Designing a minibinder against an FBD domain-containing protein

The target was an FBD domain-containing protein from Lotus japonicus.

Target sequence: MHYVQFINPQFLMNLLYGCPVLEDLEILHVYFDDSDLGSNDTSFNDSPFEGQVKSLSNLVRAKVFFHLAFHIPVKAFSNAQFLHLNKCDAGIPVFPNLTYLEISFKRHSLKWNLVLDMLNHCPKLQTVVFDIRLDDDEVWPDPGFIPKCFSTHLRKCFIKGYAGVDCQMRFARYVLQNATLLRSLIICSRYSQNHQRKLEMITELASYPRSSAVCELLFK

Starting binder: GKKKLYKVTYTAPGLRTVIWEADADDPEEDKKTKKLYDDLVKIFEKEAKENNGTVTTEVIYKN

Every structure and binding outcome here was predicted by computation, and none was measured.

1. Due to R16→L, the predicted interaction was essentially undisturbed. On the binder's second strand, arginine had only grazed target R210, whereas leucine lay against target R210, C215, E216 and L217. Binder W20 also reached target I202. In exchange, binder L15 left target A213, and binder T17 lost its backbone hydrogen bond to target R210. Gains and losses may have cancelled, and the starting design remained the template, the best design so far.

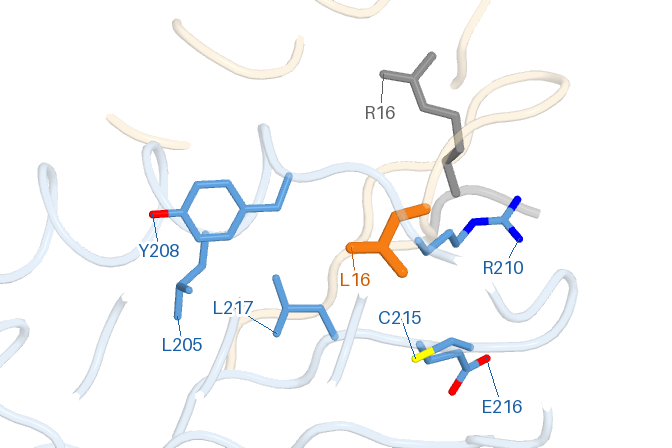
R16→L near target R210, C215, E216 and L217, with the old side chain gray, the new one orange and target residues blue. In every panel, a dashed line is a polar contact in that particular model; the text goes by what most predictions agree on, which may be fewer bonds.

2. Variant I19→Y + I43→K + E58→K showed a loss in predicted affinity. On the second strand, tyrosine kept the backbone pairing with target L217 and F219 and added a hydrogen bond to target E216. In the binder's helix, position 43 shifted from target T203 to L199, while position 58, on the third strand, made no lasting contact either way. Binder L15 also lost target A213. No single replacement could be blamed, and the template stood.

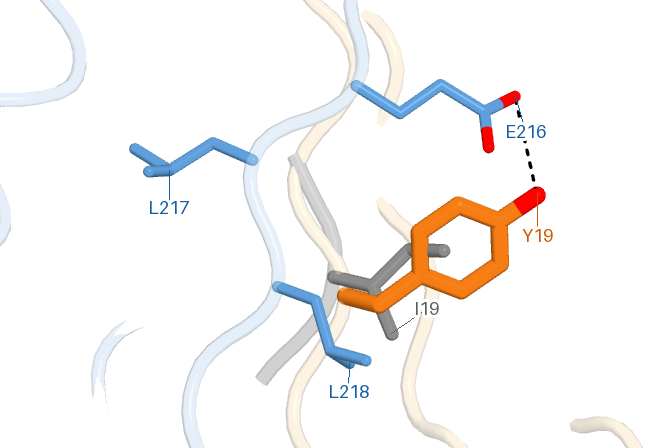
I19→Y beside target E216, L217 and L218.

3. Here was the takeaway for R16→L + I19→Y: predicted binding deteriorated sharply. Tyrosine again hydrogen-bonded to target E216, while binder T17 lost its contacts with target E216 and R210. Since the leucine alone had been neutral, the comparison pointed to tyrosine as costly in this setting, perhaps because it competed with its strand neighbor for the same glutamate. Neither replacement was kept.

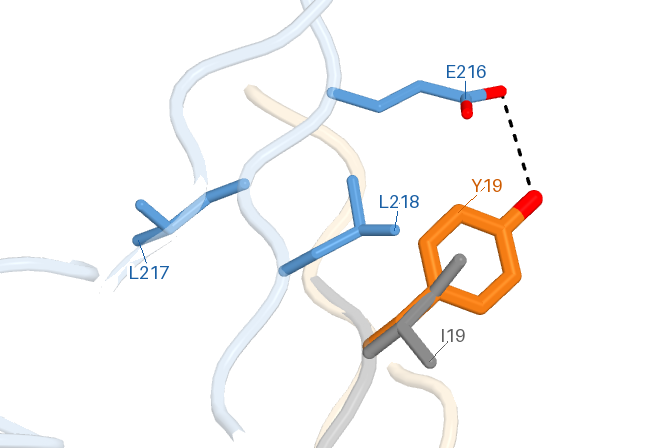
I19→Y with target E216, L217 and L218 drawn alongside.

4. Given L36→I + D39→E, the binder was expected to bind the target worse. Both positions lay in its helix. Isoleucine, which branches closer to the backbone than leucine, still touched target H195 and K198 but no longer L199. The longer glutamate kept target L199 but lost aspartate's hydrogen bond to target H195. Even conservative changes of shape seemed to disturb this patch, though their effects were not separated. The template was unchanged.

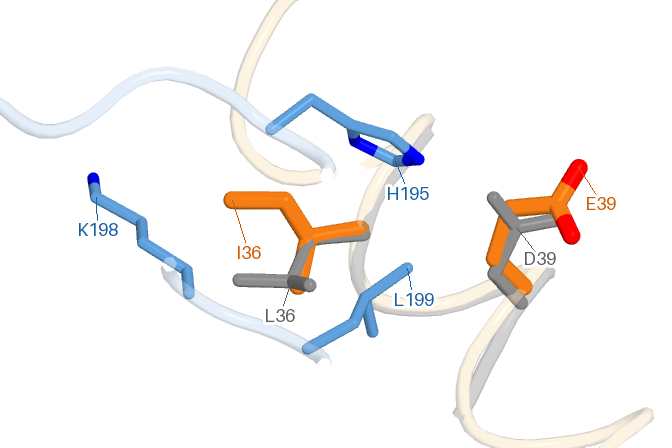
L36→I + D39→E facing target H195, K198 and L199.

5. Due to K32→N + K35→Y + L40→F, the modelled interaction was severely undermined. In the template's helix, K32 had brushed target S192, K35 had rested on target H195, and L40 had fitted against target L199 and I202. The variant could not be placed reliably on the target, so there were no new contacts to interpret. Crowding by the aromatic rings was only a possibility. All three replacements were dropped.

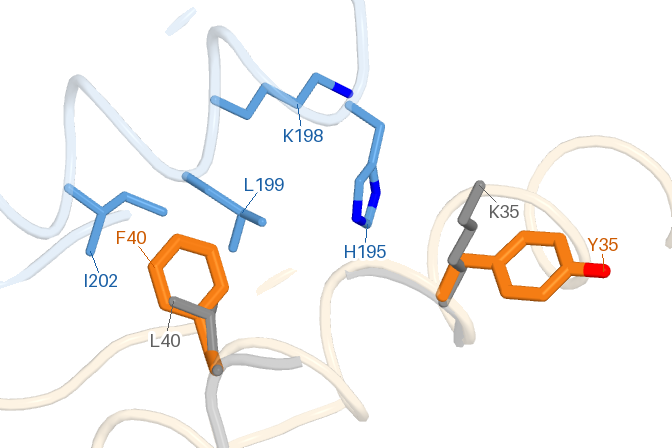
K35→Y + L40→F overlaid on the earlier design's pose, near target H195, K198, L199 and I202.

6. Variant I43→K came out with a loss in computed affinity. Lysine touched target T203 from the helix just as isoleucine had, and elsewhere binder L15 slipped off target A213. Those contacts did little to explain the result. The round did show that this lysine was unfavorable in the starting design, so it may have contributed to the loss in round 2. The template stayed.

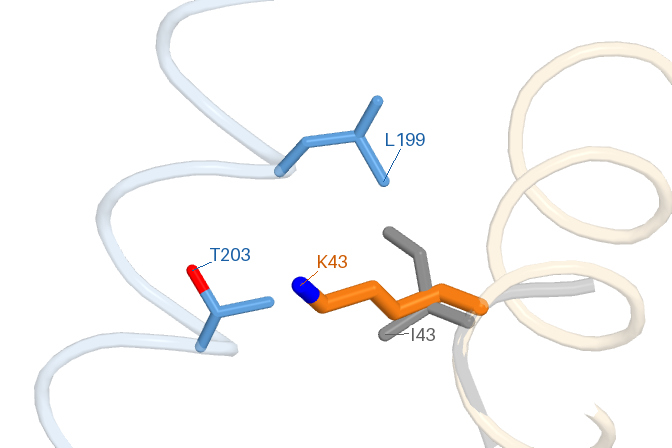
I43→K next to target L199 and T203.

7. The takeaway for L15→W + E21→Q + L36→W was that predicted binding deteriorated greatly. In the template, loop residue L15 had touched target A213, strand residue E21 had paired with the backbone of target F219, and helix residue L36 had nestled among target H195, K198 and L199. Tryptophan may have been too bulky, but no dependable arrangement of the complex emerged to confirm that. Nothing was carried forward.

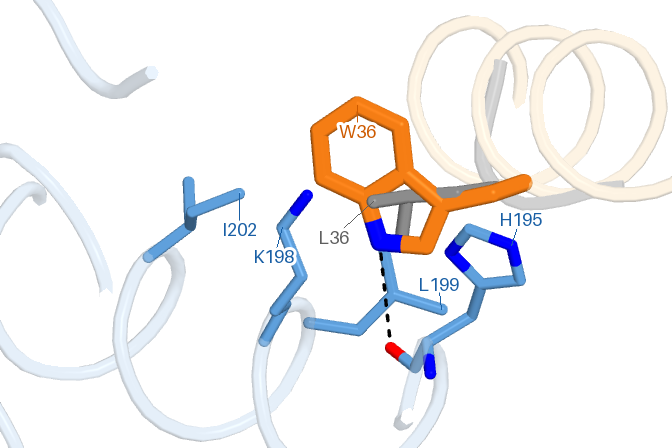
L36→W with target H195, K198, L199 and I202.

8. With L15→I + D39→F, the binder was predicted to bind far worse, and the template stood. The variant's position on the target was again uncertain. Phenylalanine could not have supplied the hydrogen bond that binder D39 made to target H195, which offered a plausible link to round 4. However, the loop replacement, at the position that had touched target A213, could also have mattered.

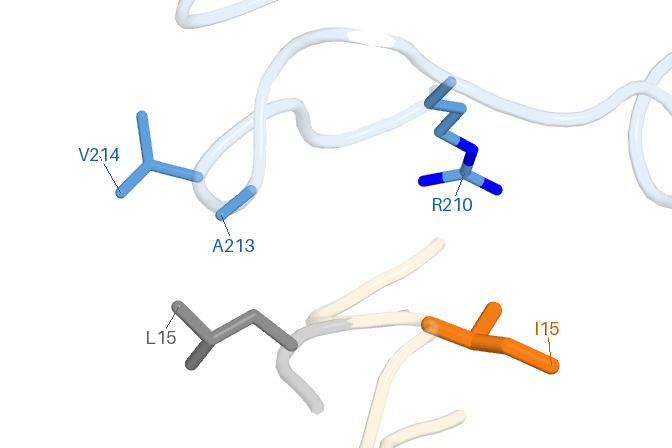
L15→I overlaid on the earlier design's pose, near target R210, A213 and V214.

9. Due to R16→L + W20→L + I43→K, the predicted interaction was reinforced. Binder L16 lay against target A206 and R210, the smaller L20 retained tryptophan's contact with target F219, and K43 spanned target L199 and T203. Binder V18, E21 and L36 gained target L217, K220 and I202, respectively, although the losses of round 1 recurred. Alone, R16→L had been neutral and I43→K unfavorable, so removing the bulky ring from the second strand may have let the surfaces settle together, but that replacement was never tried singly. The combination became the template.

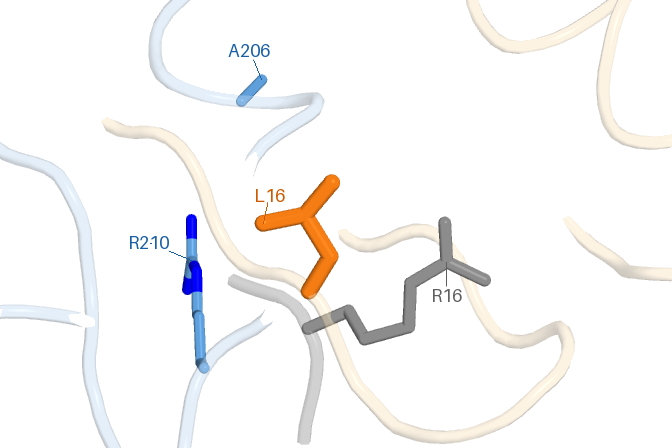
R16→L beside target A206 and R210.

10. Variant G14→E showed a gain in predicted affinity. The loop glycine had made no lasting contact, and glutamate only skimmed target R210 and A213. Binder Y10 gained a hydrogen bond to the backbone of target A206, and binder T17 recovered its bond to target R210, while binder L16 lost target A206. A negative charge near the arginine, or a less flexible loop, could have accounted for the gain. E14 joined the template.

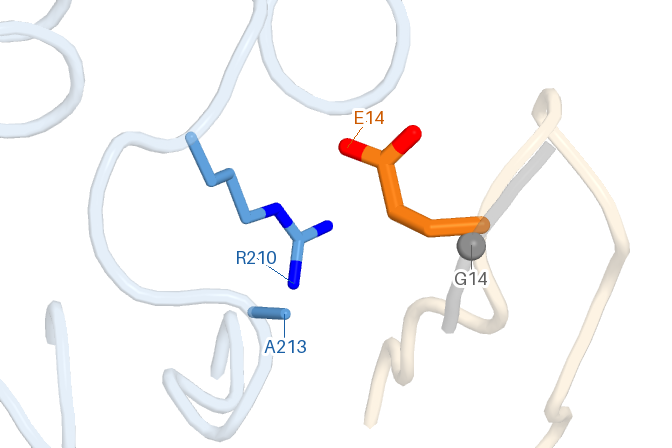
G14→E near target R210 and A213.

11. For L16→F + I19→L + L20→I, the takeaway was that modelled binding deteriorated steeply. Along the second strand, F16 still touched target R210, L19 preserved the pairing with target L217 and F219, and I20 added target I202 while keeping target F219. The contacts did not explain so large a loss. Simply keeping these positions hydrophobic was evidently not enough, and the template was retained.

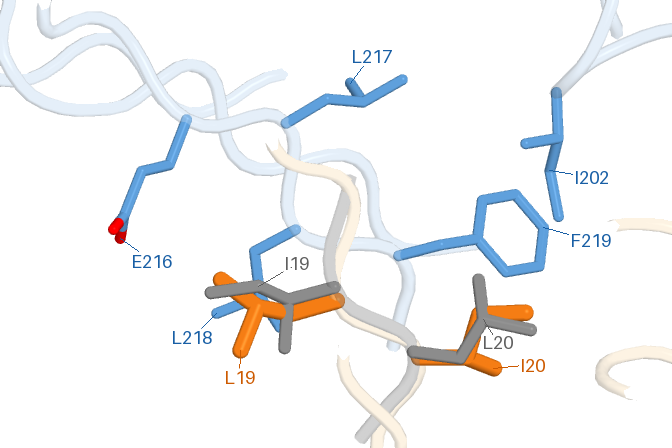
I19→L + L20→I against target I202 and E216 through F219.

12. Given Y10→R + I19→Y, the binder was expected to bind better. On the first strand, arginine kept the hydrogen bond to the backbone of target A206 but gave up tyrosine's bond to target R210. That target arginine now formed a salt bridge with binder E14 and a backbone hydrogen bond with binder L15 in place of T17. Binder L16 regained target A206, and Y19 made the same contacts as isoleucine had. Replacing Y10 may have freed the target arginine for the loop, though neither replacement was isolated. Both entered the template.

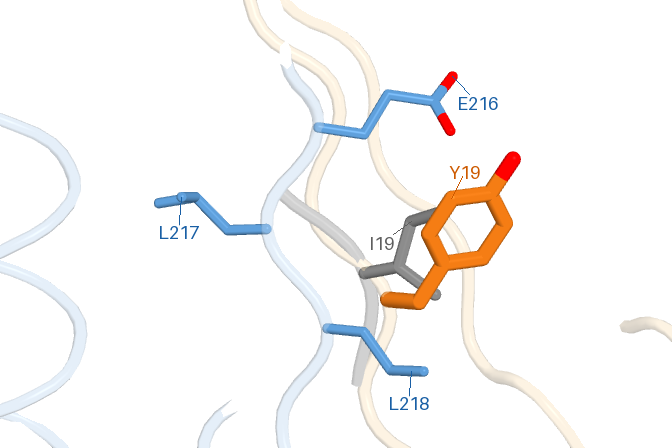
I19→Y alongside target E216, L217 and L218.

13. Due to E14→D + L16→F + D39→A, the computed interaction was undermined. Binder D14 kept the salt bridge to target R210, and F16 kept leucine's partners, but A39 lost hold of target H195. Binder R10 also came close to the like charge of target R210, while binder V18 and K43 lost target F219 and L199, respectively. Any of these could have contributed, although the missing histidine bond echoed round 4. The template stood.

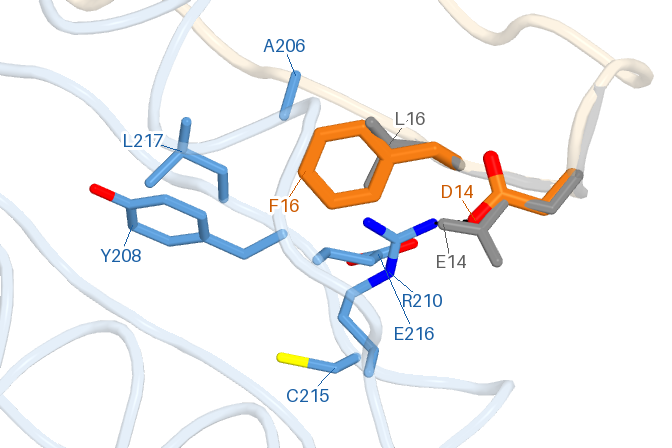
E14→D + L16→F among target residues including A206, R210 and L217.

14. Variant L16→D showed a large loss in predicted affinity. Leucine had fitted against target A206, R210 and L217. Aspartate traded that packing for a salt bridge with target R210, which in turn lost its bonds to binder E14 and L15. The new charge pair apparently displaced an existing one while sacrificing nonpolar contact, so the template kept its leucine.

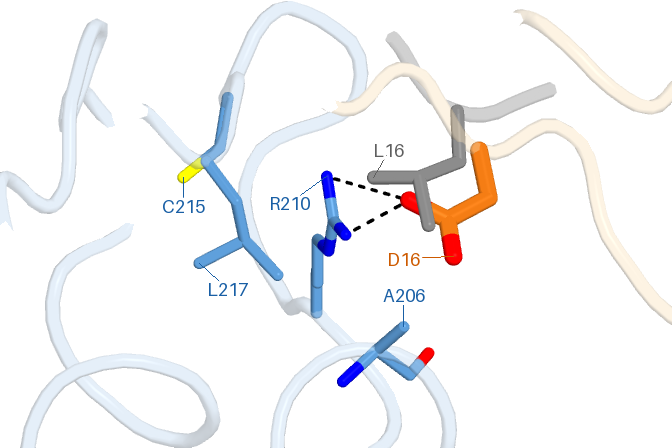
L16→D with target A206, R210, C215 and L217.

15. Here was the takeaway for R10→F + E14→G + A22→S: predicted binding deteriorated greatly. Phenylalanine lost the hydrogen bond to the backbone of target A206, and glycine lost the salt bridge to target R210. Position 22, on the second strand, had no stable partner before or after. The missing polar links were the likeliest cause, in keeping with round 10, but their shares were unknown. None of the replacements was kept.

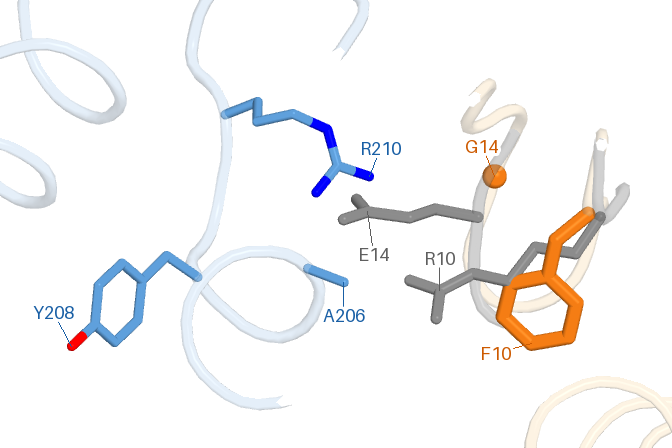
R10→F + E14→G near target A206, Y208 and R210.

16. With L15→P, the binder was predicted to bind about the same. This loop position hydrogen-bonded to target R210 through its backbone, and proline preserved that bond. A contact that did not rely on the side chain probably explained the tolerance. The template retained leucine.

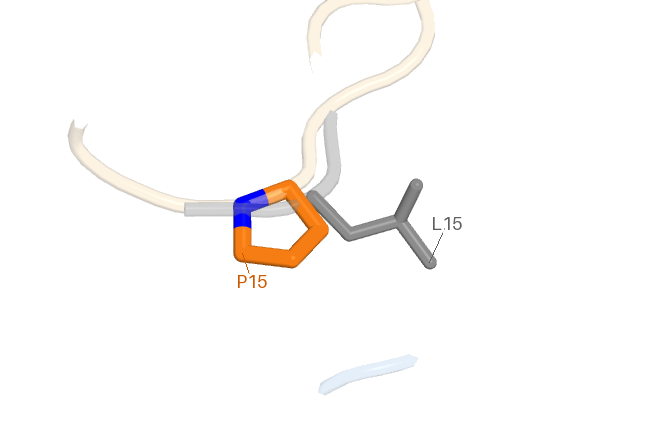
L15→P, with no target residue close enough to be drawn.

The best design overall came from round 12 and was predicted to bind far better than the start, with a confidently modelled interface. It carried Y10→R + G14→E + R16→L + I19→Y + W20→L + I43→K.

Final binder: GKKKLYKVTRTAPELLTVYLEADADDPEEDKKTKKLYDDLVKKFEKEAKENNGTVTTEVIYKN

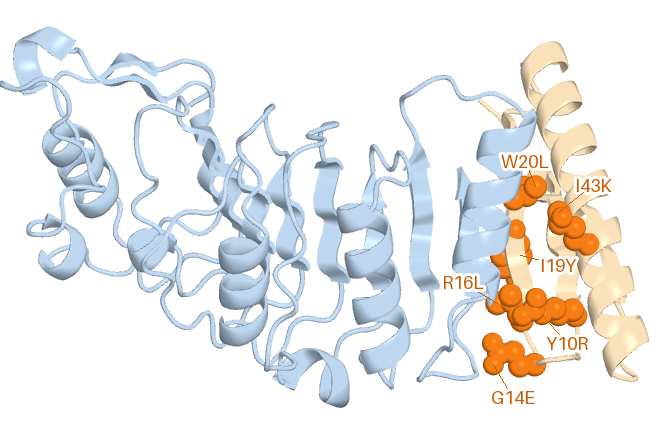
The whole final complex, with the target pale blue, the binder pale orange and side chains that differ from the start as orange spheres.

The predictions favored a binder that paired strand residues 17, 19 and 21 with the backbone of target L217 and F219, supported by modest hydrophobic side chains at V18 and L20. Around target A206 and R210, they favored a hydrogen-bond donor at binder position 10, glutamate at 14 and leucine at 16, while position 15 accepted leucine or proline. In the binder's helix, they favored leucines at 36 and 40 against target L199 and I202, with aspartate at 39 bonded to target H195.

Binder Y19 and K43 depended on context, appearing in both gains and losses. The predictions argued against putting an acid at 16 or stripping the polar side chains from 10 and 14 together. Every variant that replaced binder L36, D39 or L40 also fared worse, so those changes looked best avoided, although each was tried only alongside others.